Designing an antibody Fv against a DUF503 protein

The target is a DUF503 domain-containing protein from Myxococcota, and the sequence may cover only one domain of it.

Target sequence: MHVGICRFTLLISQSHSLKEKRRVLRRVRDKAKALGVTIAEVGAQDTWQRAELAFAVVAGERDRVDTLVAGVVRHCAGLDGAQLVTARREVLAFGDDWYASAADITAAWDDKAAGEGGDLSWVPSAWLSEEEP

The binder is an antibody Fv, its VH and VL chains each numbered sequentially.

Starting design: VH: DVQLQESGPSLVKPSQTLSLTCSVTGDSISSNWWSWIRKFPGNRLEYMGYVEPDGRTYYNPSLKSRISITRDTSKNQYYLDLNSVTTEDTATYYCANVSLEYWGQGTLVTVSA VL: DIVLTQSPATLSVTPGNSVSLSCRASQSLAGILHWYQQKSHESPRLLIKYVSDSLSGIPSRFSGSGSGTDFTLSINSVETEDFGMYFCQQNLDLPLTFGGGTKLEIK

A model of the two together, with the target as the first chain:
Amino acid sequence: MHVGICRFTLLISQSHSLKEKRRVLRRVRDKAKALGVTIAEVGAQDTWQRAELAFAVVAGERDRVDTLVAGVVRHCAGLDGAQLVTARREVLAFGDDWYASAADITAAWDDKAAGEGGDLSWVPSAWLSEEEP
Amino acid sequence: DVQLQESGPSLVKPSQTLSLTCSVTGDSISSNWWSWIRKFPGNRLEYMGYVEPDGRTYYNPSLKSRISITRDTSKNQYYLDLNSVTTEDTATYYCANVSLEYWGQGTLVTVSA
Amino acid sequence: DIVLTQSPATLSVTPGNSVSLSCRASQSLAGILHWYQQKSHESPRLLIKYVSDSLSGIPSRFSGSGSGTDFTLSINSVETEDFGMYFCQQNLDLPLTFGGGTKLEIK
Repeated sequence: MHVGICRFTLLISQSHSLKEKRRVLRRVRDKAKALGVTIAEVGAQDTWQRAELAFAVVAGERDRVDTLVAGVVRHCAGLDGAQLVTARREVLAFGDDWYASAADITAAWDDKAAGEGGDLSWVPSAWLSEEEP
Repeated sequence: DVQLQESGPSLVKPSQTLSLTCSVTGDSISSNWWSWIRKFPGNRLEYMGYVEPDGRTYYNPSLKSRISITRDTSKNQYYLDLNSVTTEDTATYYCANVSLEYWGQGTLVTVSA
Repeated sequence: DIVLTQSPATLSVTPGNSVSLSCRASQSLAGILHWYQQKSHESPRLLIKYVSDSLSGIPSRFSGSGSGTDFTLSINSVETEDFGMYFCQQNLDLPLTFGGGTKLEIK
């Protein structure tokens, strides 16, 4: 599983108010939604000409994530009244074992019971005994 | 139609400041962000930075404290200042909008003693 | 900085023949790559955005392709007006960077 995270900056051309900016951003969000993506404004909320936008995509393969990111940026930046200034993209890979399983917990417990030097330092403190101050 | 025109001296001595003007016609400079790009002998292009209408800037780290990009909205112009120039700053300098769709014709600046 | 490497440095071609110009990036661009033409004594002209999107007024003989780190500009049936320099440019991260260019010249 791969997760692509993208933050991109648009110049909102001819914007003279936050109202005009929001009109263009509505079209950007509608375009992103048509591509299956929810876009969030993550900065520059108080400026007329700058939009800092972010989204995430999930796919099984890295190449598919890159294709989705490119498509979203290209179509959103291609709308009238928007120009791409820059984009940043990161792809995070996750394996099948990114969750703890019952077997993983049982193995850690058995190691402790067998005296293999098992400890609970990997267990969050909130899961351990309740000691009230 | 948006048009950009560079102007300034064609010859600058080493250690001096290179100063250029970009005049914009056909649109207000308040409607866009404006860039400087240069092309060295040997055809290498370098993005120098941009200025926003409110005076906010981005500068290429390679130019750091040597570069200043400013604007004057009343004259519909923006400017490049490059301090402490050397012969390695000899290049053709272009102004352009931030998306690099509209370019000036370019002006050759030679840095020599 | 993202490095763009263009090859070949020079391409000699007889008008009417087709050519391909290569651009390779130091990291994946997620398709955020543009192509420019610069003729002698002219400013750069944007030909193609986002790998393959042609601008209005650009002859259909120009096309772009590629993904990841490998990109190609193709010119089908080169005309005499096509000779000049060609640059790729990435818009993924600042500073924006350009390839070293490919000179297209008459054979």

The site spans target strands (around Leu11, Arg50 and Gln83 to Arg89), a helix (Arg62 to Ala77) and loops bearing Gln14, His16 and Gln49. All structures and binding effects here are inferred by computation, not observed. Each step is compared with the baseline, the best design so far. Binder residues are marked VH or VL; unmarked residues are the target's.

Step 1. What does VL A30Y do, where a small CDR-L1 alanine only grazes Asp66, Val69, Ala70 and Arg89? Prediction: Binding is weaker. The tyrosine packs against these residues and hydrogen-bonds to Asp66, but VL Ser28 loses its side-chain bonds to Asp66 and Arg89, and VL Ile32 leaves Val73. The ring seems to displace its neighbors.

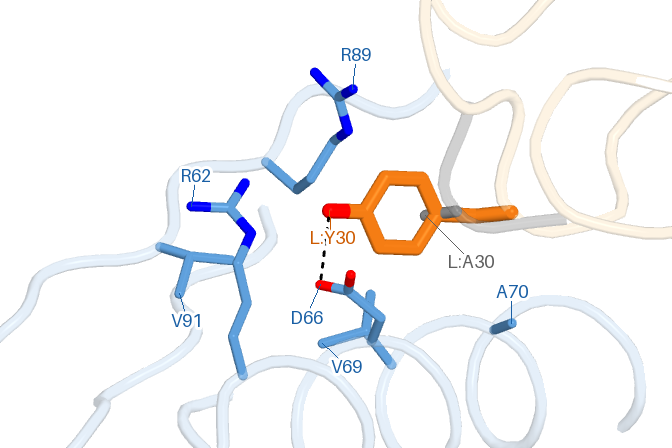
VL A30Y near Asp66, Val69, Ala70 and Arg89, with the old side chain gray, the new one orange and target residues blue. The close-ups each come from a single predicted structure, whose polar contacts are dashed; the text goes by what most predictions agree on, which may be fewer bonds.

Step 2. How does VL L92Q fare, given that this CDR-L3 leucine packs on Ala87 and bonds through its backbone to Thr86 and Ala87? Prediction: The replacement is neutral. Glutamine pairs its backbone with Arg88 and rests against Arg89, apparently an even trade, and is not kept.

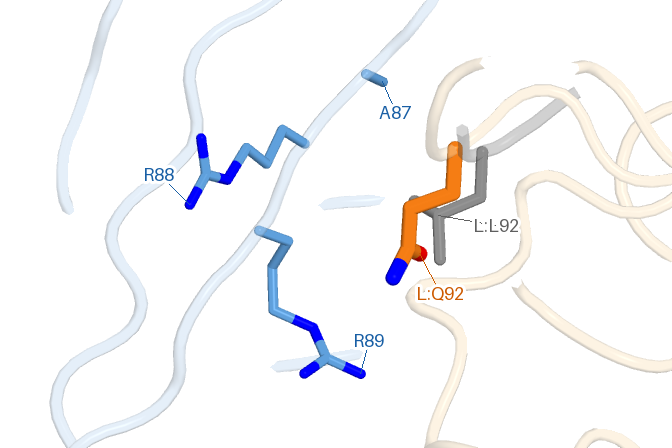
VL L92Q with Ala87, Arg88 and Arg89.

Step 3. What follows from VH S30T in CDR-H1, where the serine backbone hydrogen-bonds to Gln49? Prediction: Binding is about the same. Threonine retains the bond, which needs no particular side chain, and the baseline stands.

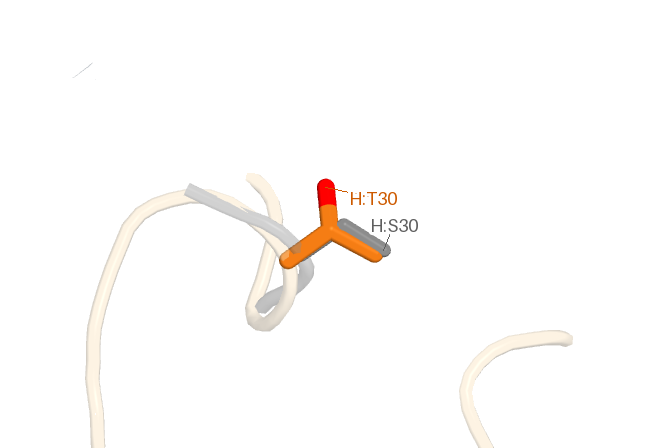
VH S30T, with no target residue close enough to draw.

Step 4. VL Ser28 in CDR-L1 hydrogen-bonds to Asp66 and Arg89; what is the effect of S28N? Prediction: The effect is negative. Asparagine keeps these bonds and adds packing on the same residues, so the contacts do not explain the loss.

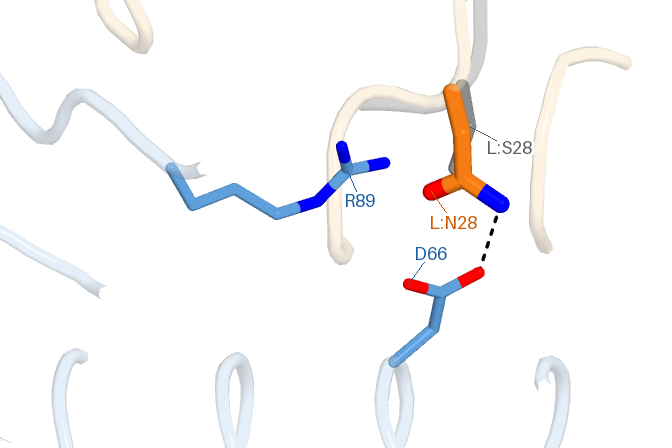
VL S28N with Asp66 and Arg89.

Step 5. What happens with VH P53N, at a CDR-H2 proline that hardly reaches Gln49? Prediction: Binding is stronger. Asparagine packs against Gln49, and VL Ala30 settles on Asp66. A flexible polar amide may suit this polar loop better than a rigid ring. This design becomes the baseline.

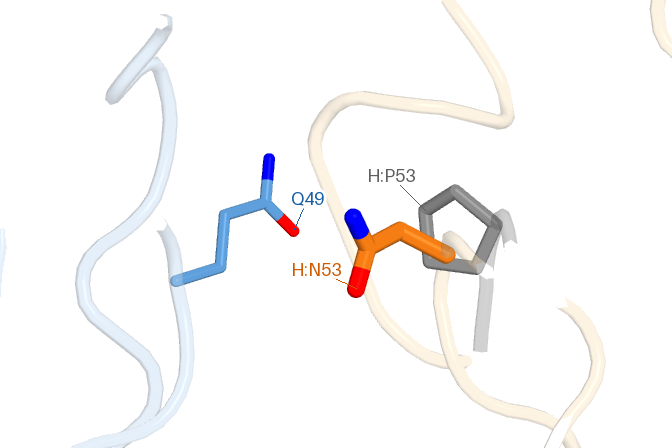
VH P53N beside Gln49.

Step 6. VH Trp33 in CDR-H1 lies across Thr9, Leu11, Arg50 and Val85; how does W33T compare? Prediction: Binding is much weaker. Threonine retains only a glancing contact with Leu11 and is probably too small to cover this largely nonpolar patch.

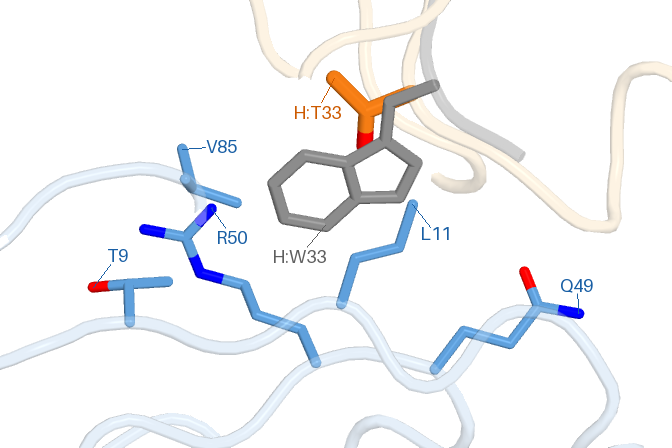
VH W33T with Thr9, Leu11, Gln49, Arg50 and Val85.

Step 7. What about VL N91Q with L92Q? In the baseline, these CDR-L3 residues bond through their backbones along Thr86 to Arg88, and the leucine packs on Ala87. Prediction: The pair is beneficial and is carried forward. VL Gln91 packs on Leu84 and Val85 and hydrogen-bonds to their backbone, while main-chain pairing with Ala87 and Arg88 persists. Elsewhere, VH Ser31 gains bonds to Gln14 and His16, though VL Ser28 and Ala30 release Asp66. The longer amide at VL 91 plausibly reaches the strand better. L92Q alone was neutral earlier, but N91Q is never tested alone, so the gain belongs to the pair.

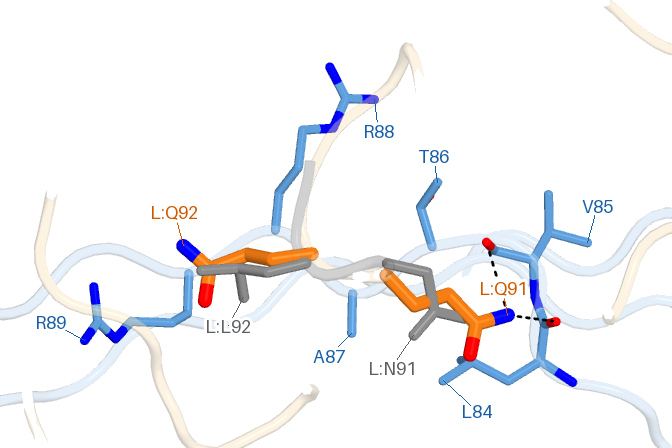
VL N91Q and L92Q along Leu84 to Arg89.

Step 8. VH Ser31 in CDR-H1 bonds to Gln14 and His16, and VH Tyr50 in CDR-H2 packs on Val85; what comes of S31N with Y50E? Prediction: The combination is strongly unfavorable. Both new residues only skim the target, and VH Asp27 loses its bond to Gln14. Asparagine may fit the loop poorly, and a carboxylate is an unlikely partner for valine, but their shares cannot be separated.

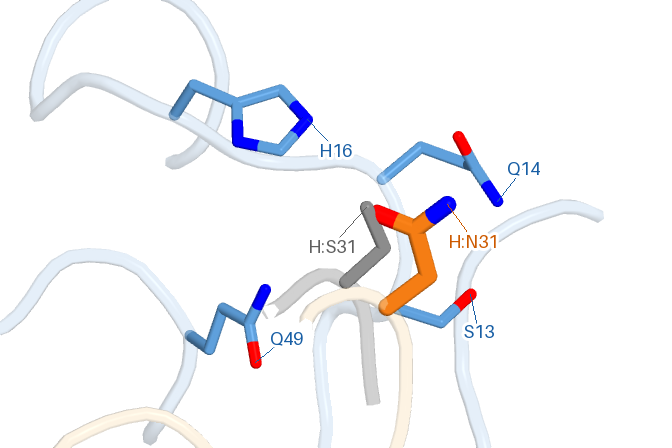
VH S31N with Ser13, Gln14, His16 and Gln49.

Step 9. How do VH S31T and VL Q92R fare, replacing that same serine and the glutamine whose backbone pairs with Ala87 and Arg88? Prediction: Binding is weaker. Threonine packs on Gln14 without the serine's hydrogen bonds. Arginine keeps the pairing and bonds to the Arg89 backbone, but brings positive charge close to Arg88 and Arg89. Lost bonds, repulsion or both could be responsible.

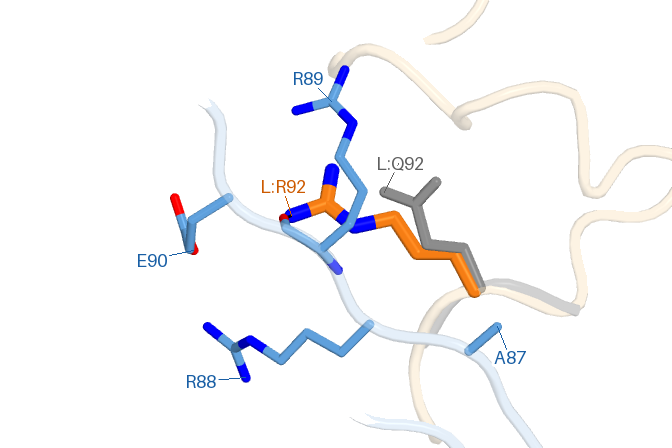
VL Q92R with Ala87, Arg88, Arg89 and Glu90.

Step 10. What results from VH W33L with N53P? The tryptophan now bonds to Gln49 while covering Leu11, Arg50 and Val85, and the asparagine packs on Gln49. Prediction: The effect is strongly negative. Leucine holds Leu11 and Val85 but misses Arg50 and Gln49, and CDR-H1 loses contacts with Gln14. Proline still touches Gln49. The smaller side chain at VH 33 and the reversal of step 5 may both contribute.

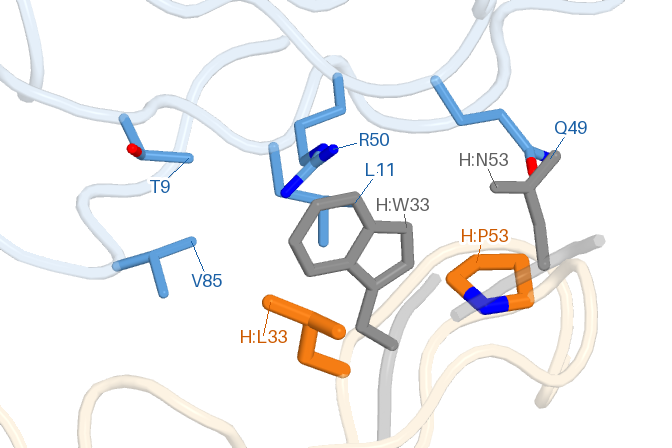
VH W33L and N53P with Thr9, Leu11, Gln49, Arg50 and Val85.

Step 11. What does VH S30G do to the position whose backbone bonds to Gln49? Prediction: The effect is neutral. The bond survives with no side chain at all, and the baseline is unchanged.

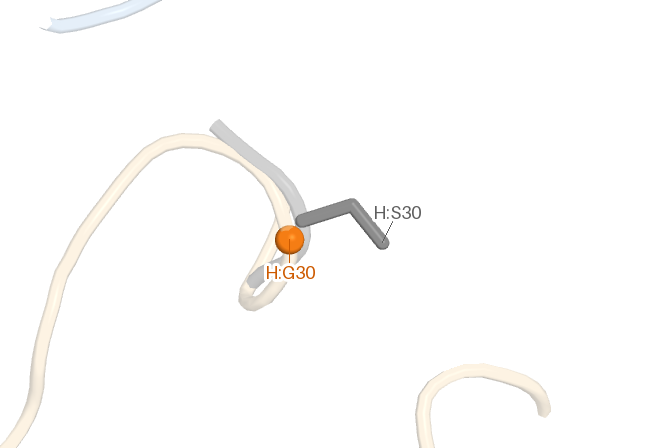
VH S30G, with no target residue within drawing range.

Step 12. VH Arg56 in CDR-H2 sits near the like-charged Arg50; what does R56Y bring? Prediction: Binding hardly changes. Tyrosine removes the charge but finds no lasting contact, suggesting that the repulsion costs little. Arginine stays.

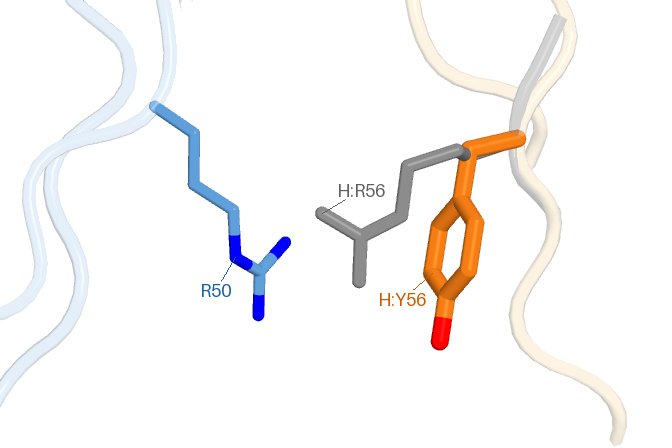
VH R56Y near Arg50.

Step 13. How does VH S30W compare, putting a bulky ring on the serine backbone that bonds to Gln49? Prediction: It is neutral and is not adopted. The backbone bond persists and the ring gains no steady contact, so this side chain probably lies outside the tight interface.

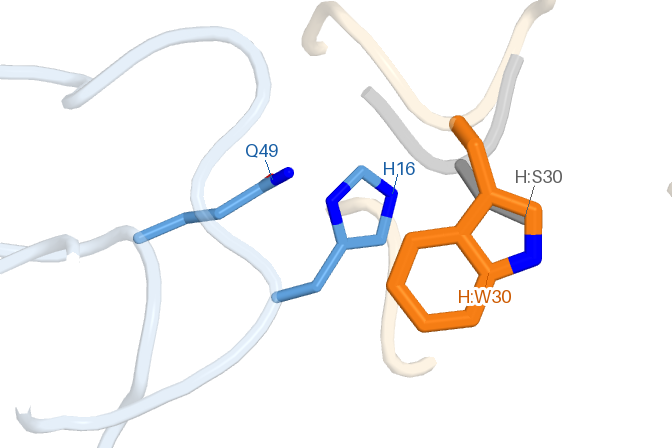
VH S30W with His16 and Gln49.

Step 14. What of VL I32M with Q92H, where the CDR-L1 isoleucine packs on Ala70, Val73 and Ala87 and the glutamine pairs with the strand backbone? Prediction: Binding is about level, so the baseline stands. Methionine keeps Val73 and Ala87. Histidine gives up the pairing but packs on Arg88 and bonds to the Arg89 backbone. Gains and losses may cancel.

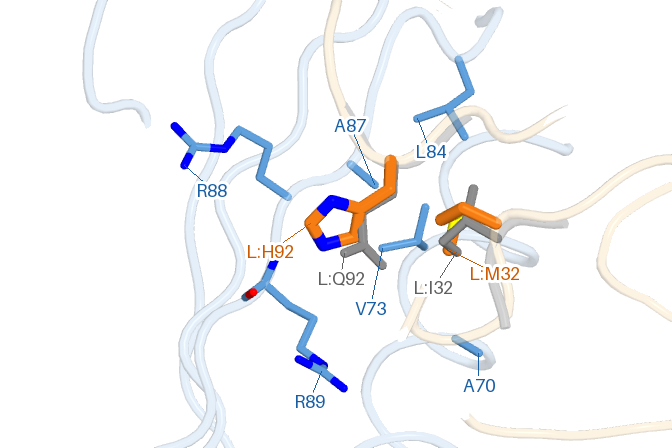
VL I32M and Q92H with Ala70, Val73, Leu84 and Ala87 to Arg89.

Step 15. What happens when VH Y50E and R56Q replace the tyrosine on Val85 and the arginine near Arg50? Prediction: The pair is highly deleterious. The complex cannot be placed with confidence, so its contacts are unknown. Y50E is shared with step 8, and losing VH Arg56 was tolerated in step 12, which casts suspicion on the glutamate without isolating it.

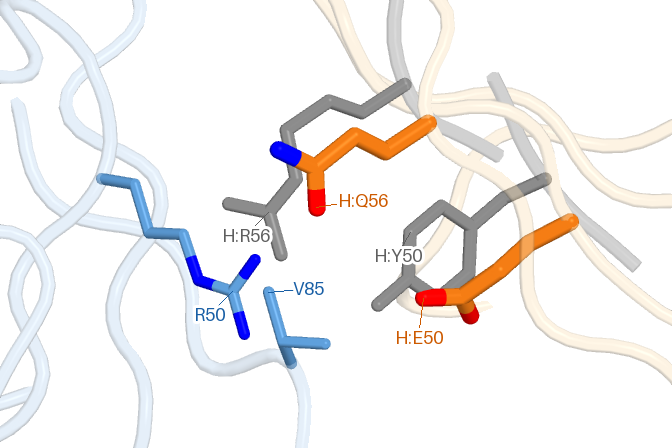
VH Y50E and R56Q with Arg50 and Val85.

Step 16. How does VH W33F fare, in place of the tryptophan that meets Leu11, Gln49, Arg50 and Val85? Prediction: Binding is weaker. Phenylalanine covers Leu11 and Val85 but loses Arg50 and the bond to Gln49, and nearby CDR-H1 bonds to Gln14 and Gln49 disappear. Tryptophan's breadth and its ring NH probably both count.

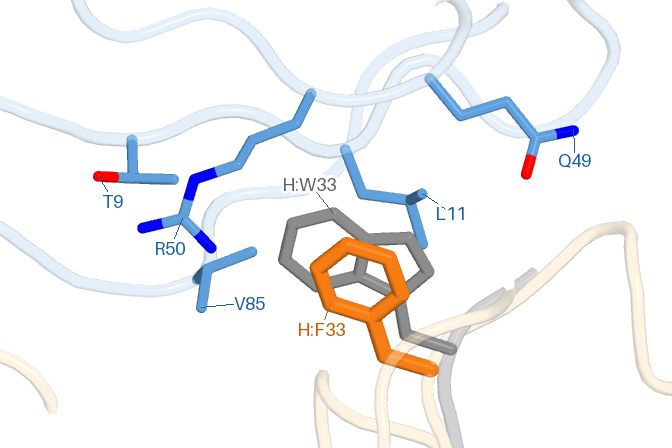
VH W33F with Thr9, Leu11, Gln49, Arg50 and Val85.

Step 17. VL Leu94 in CDR-L3 packs on Thr86; what is the effect of L94W? Prediction: The effect is positive, and this becomes the baseline. Tryptophan only brushes Thr86, but VH Tyr58 gains a hydrogen bond to Arg50 and VH Trp33 packs on Gln49. The benefit may be indirect, with the large ring repositioning neighboring VH residues.

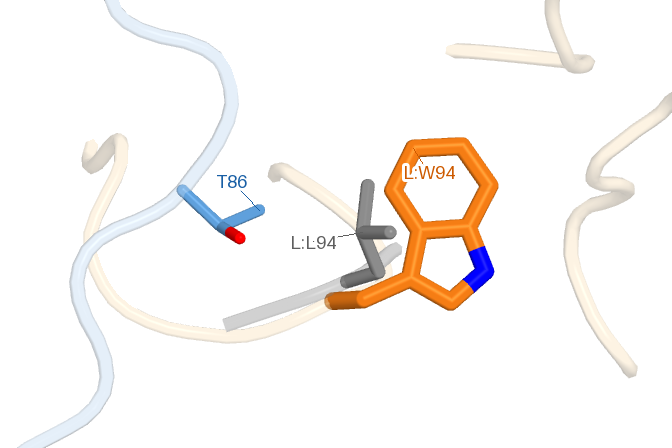
VL L94W beside Thr86.

The best design carries VH P53N and VL N91Q, L92Q and L94W. Its predicted binding is much stronger than at the start, and its interface is modelled with confidence.

Final design: VH: DVQLQESGPSLVKPSQTLSLTCSVTGDSISSNWWSWIRKFPGNRLEYMGYVENDGRTYYNPSLKSRISITRDTSKNQYYLDLNSVTTEDTATYYCANVSLEYWGQGTLVTVSA VL: DIVLTQSPATLSVTPGNSVSLSCRASQSLAGILHWYQQKSHESPRLLIKYVSDSLSGIPSRFSGSGSGTDFTLSINSVETEDFGMYFCQQQQDWPLTFGGGTKLEIK

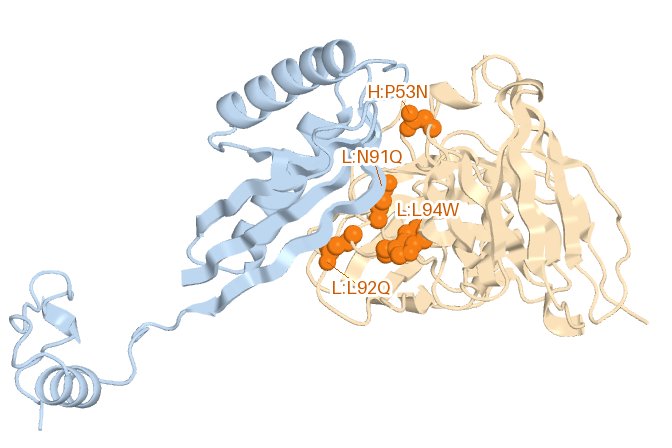
The whole final complex, with the target pale blue, the binder pale orange and side chains that differ from the start as orange spheres.

What does this target want from a binder? The predictions favor broad, nonpolar cover over Leu11 and Val85: tryptophan at VH 33, supported by VH Tyr50 and Val98. Around it they favor polar residues, with VH Ser31 at Gln14 and His16 and VH Asn53 at Gln49. In CDR-L3 they favor glutamines at VL 91 and 92 along Leu84 to Arg88, and tryptophan at VL 94. Small residues suit VL 28 and 30, while VH 30 accepts very different sizes. The salt bridges from VH Glu52 to Arg50 and VL Asp53 to Arg74 remain in the final model, as do the bonds from VH Asn97 and Ser99 to Gln83, though no step tests them.

The predictions disfavor a smaller residue at VH 33, tyrosine at VL 30 and asparagine at VL 28. On evidence from paired replacements only, they also caution against glutamate at VH 50, larger residues at VH 31 and arginine at VL 92.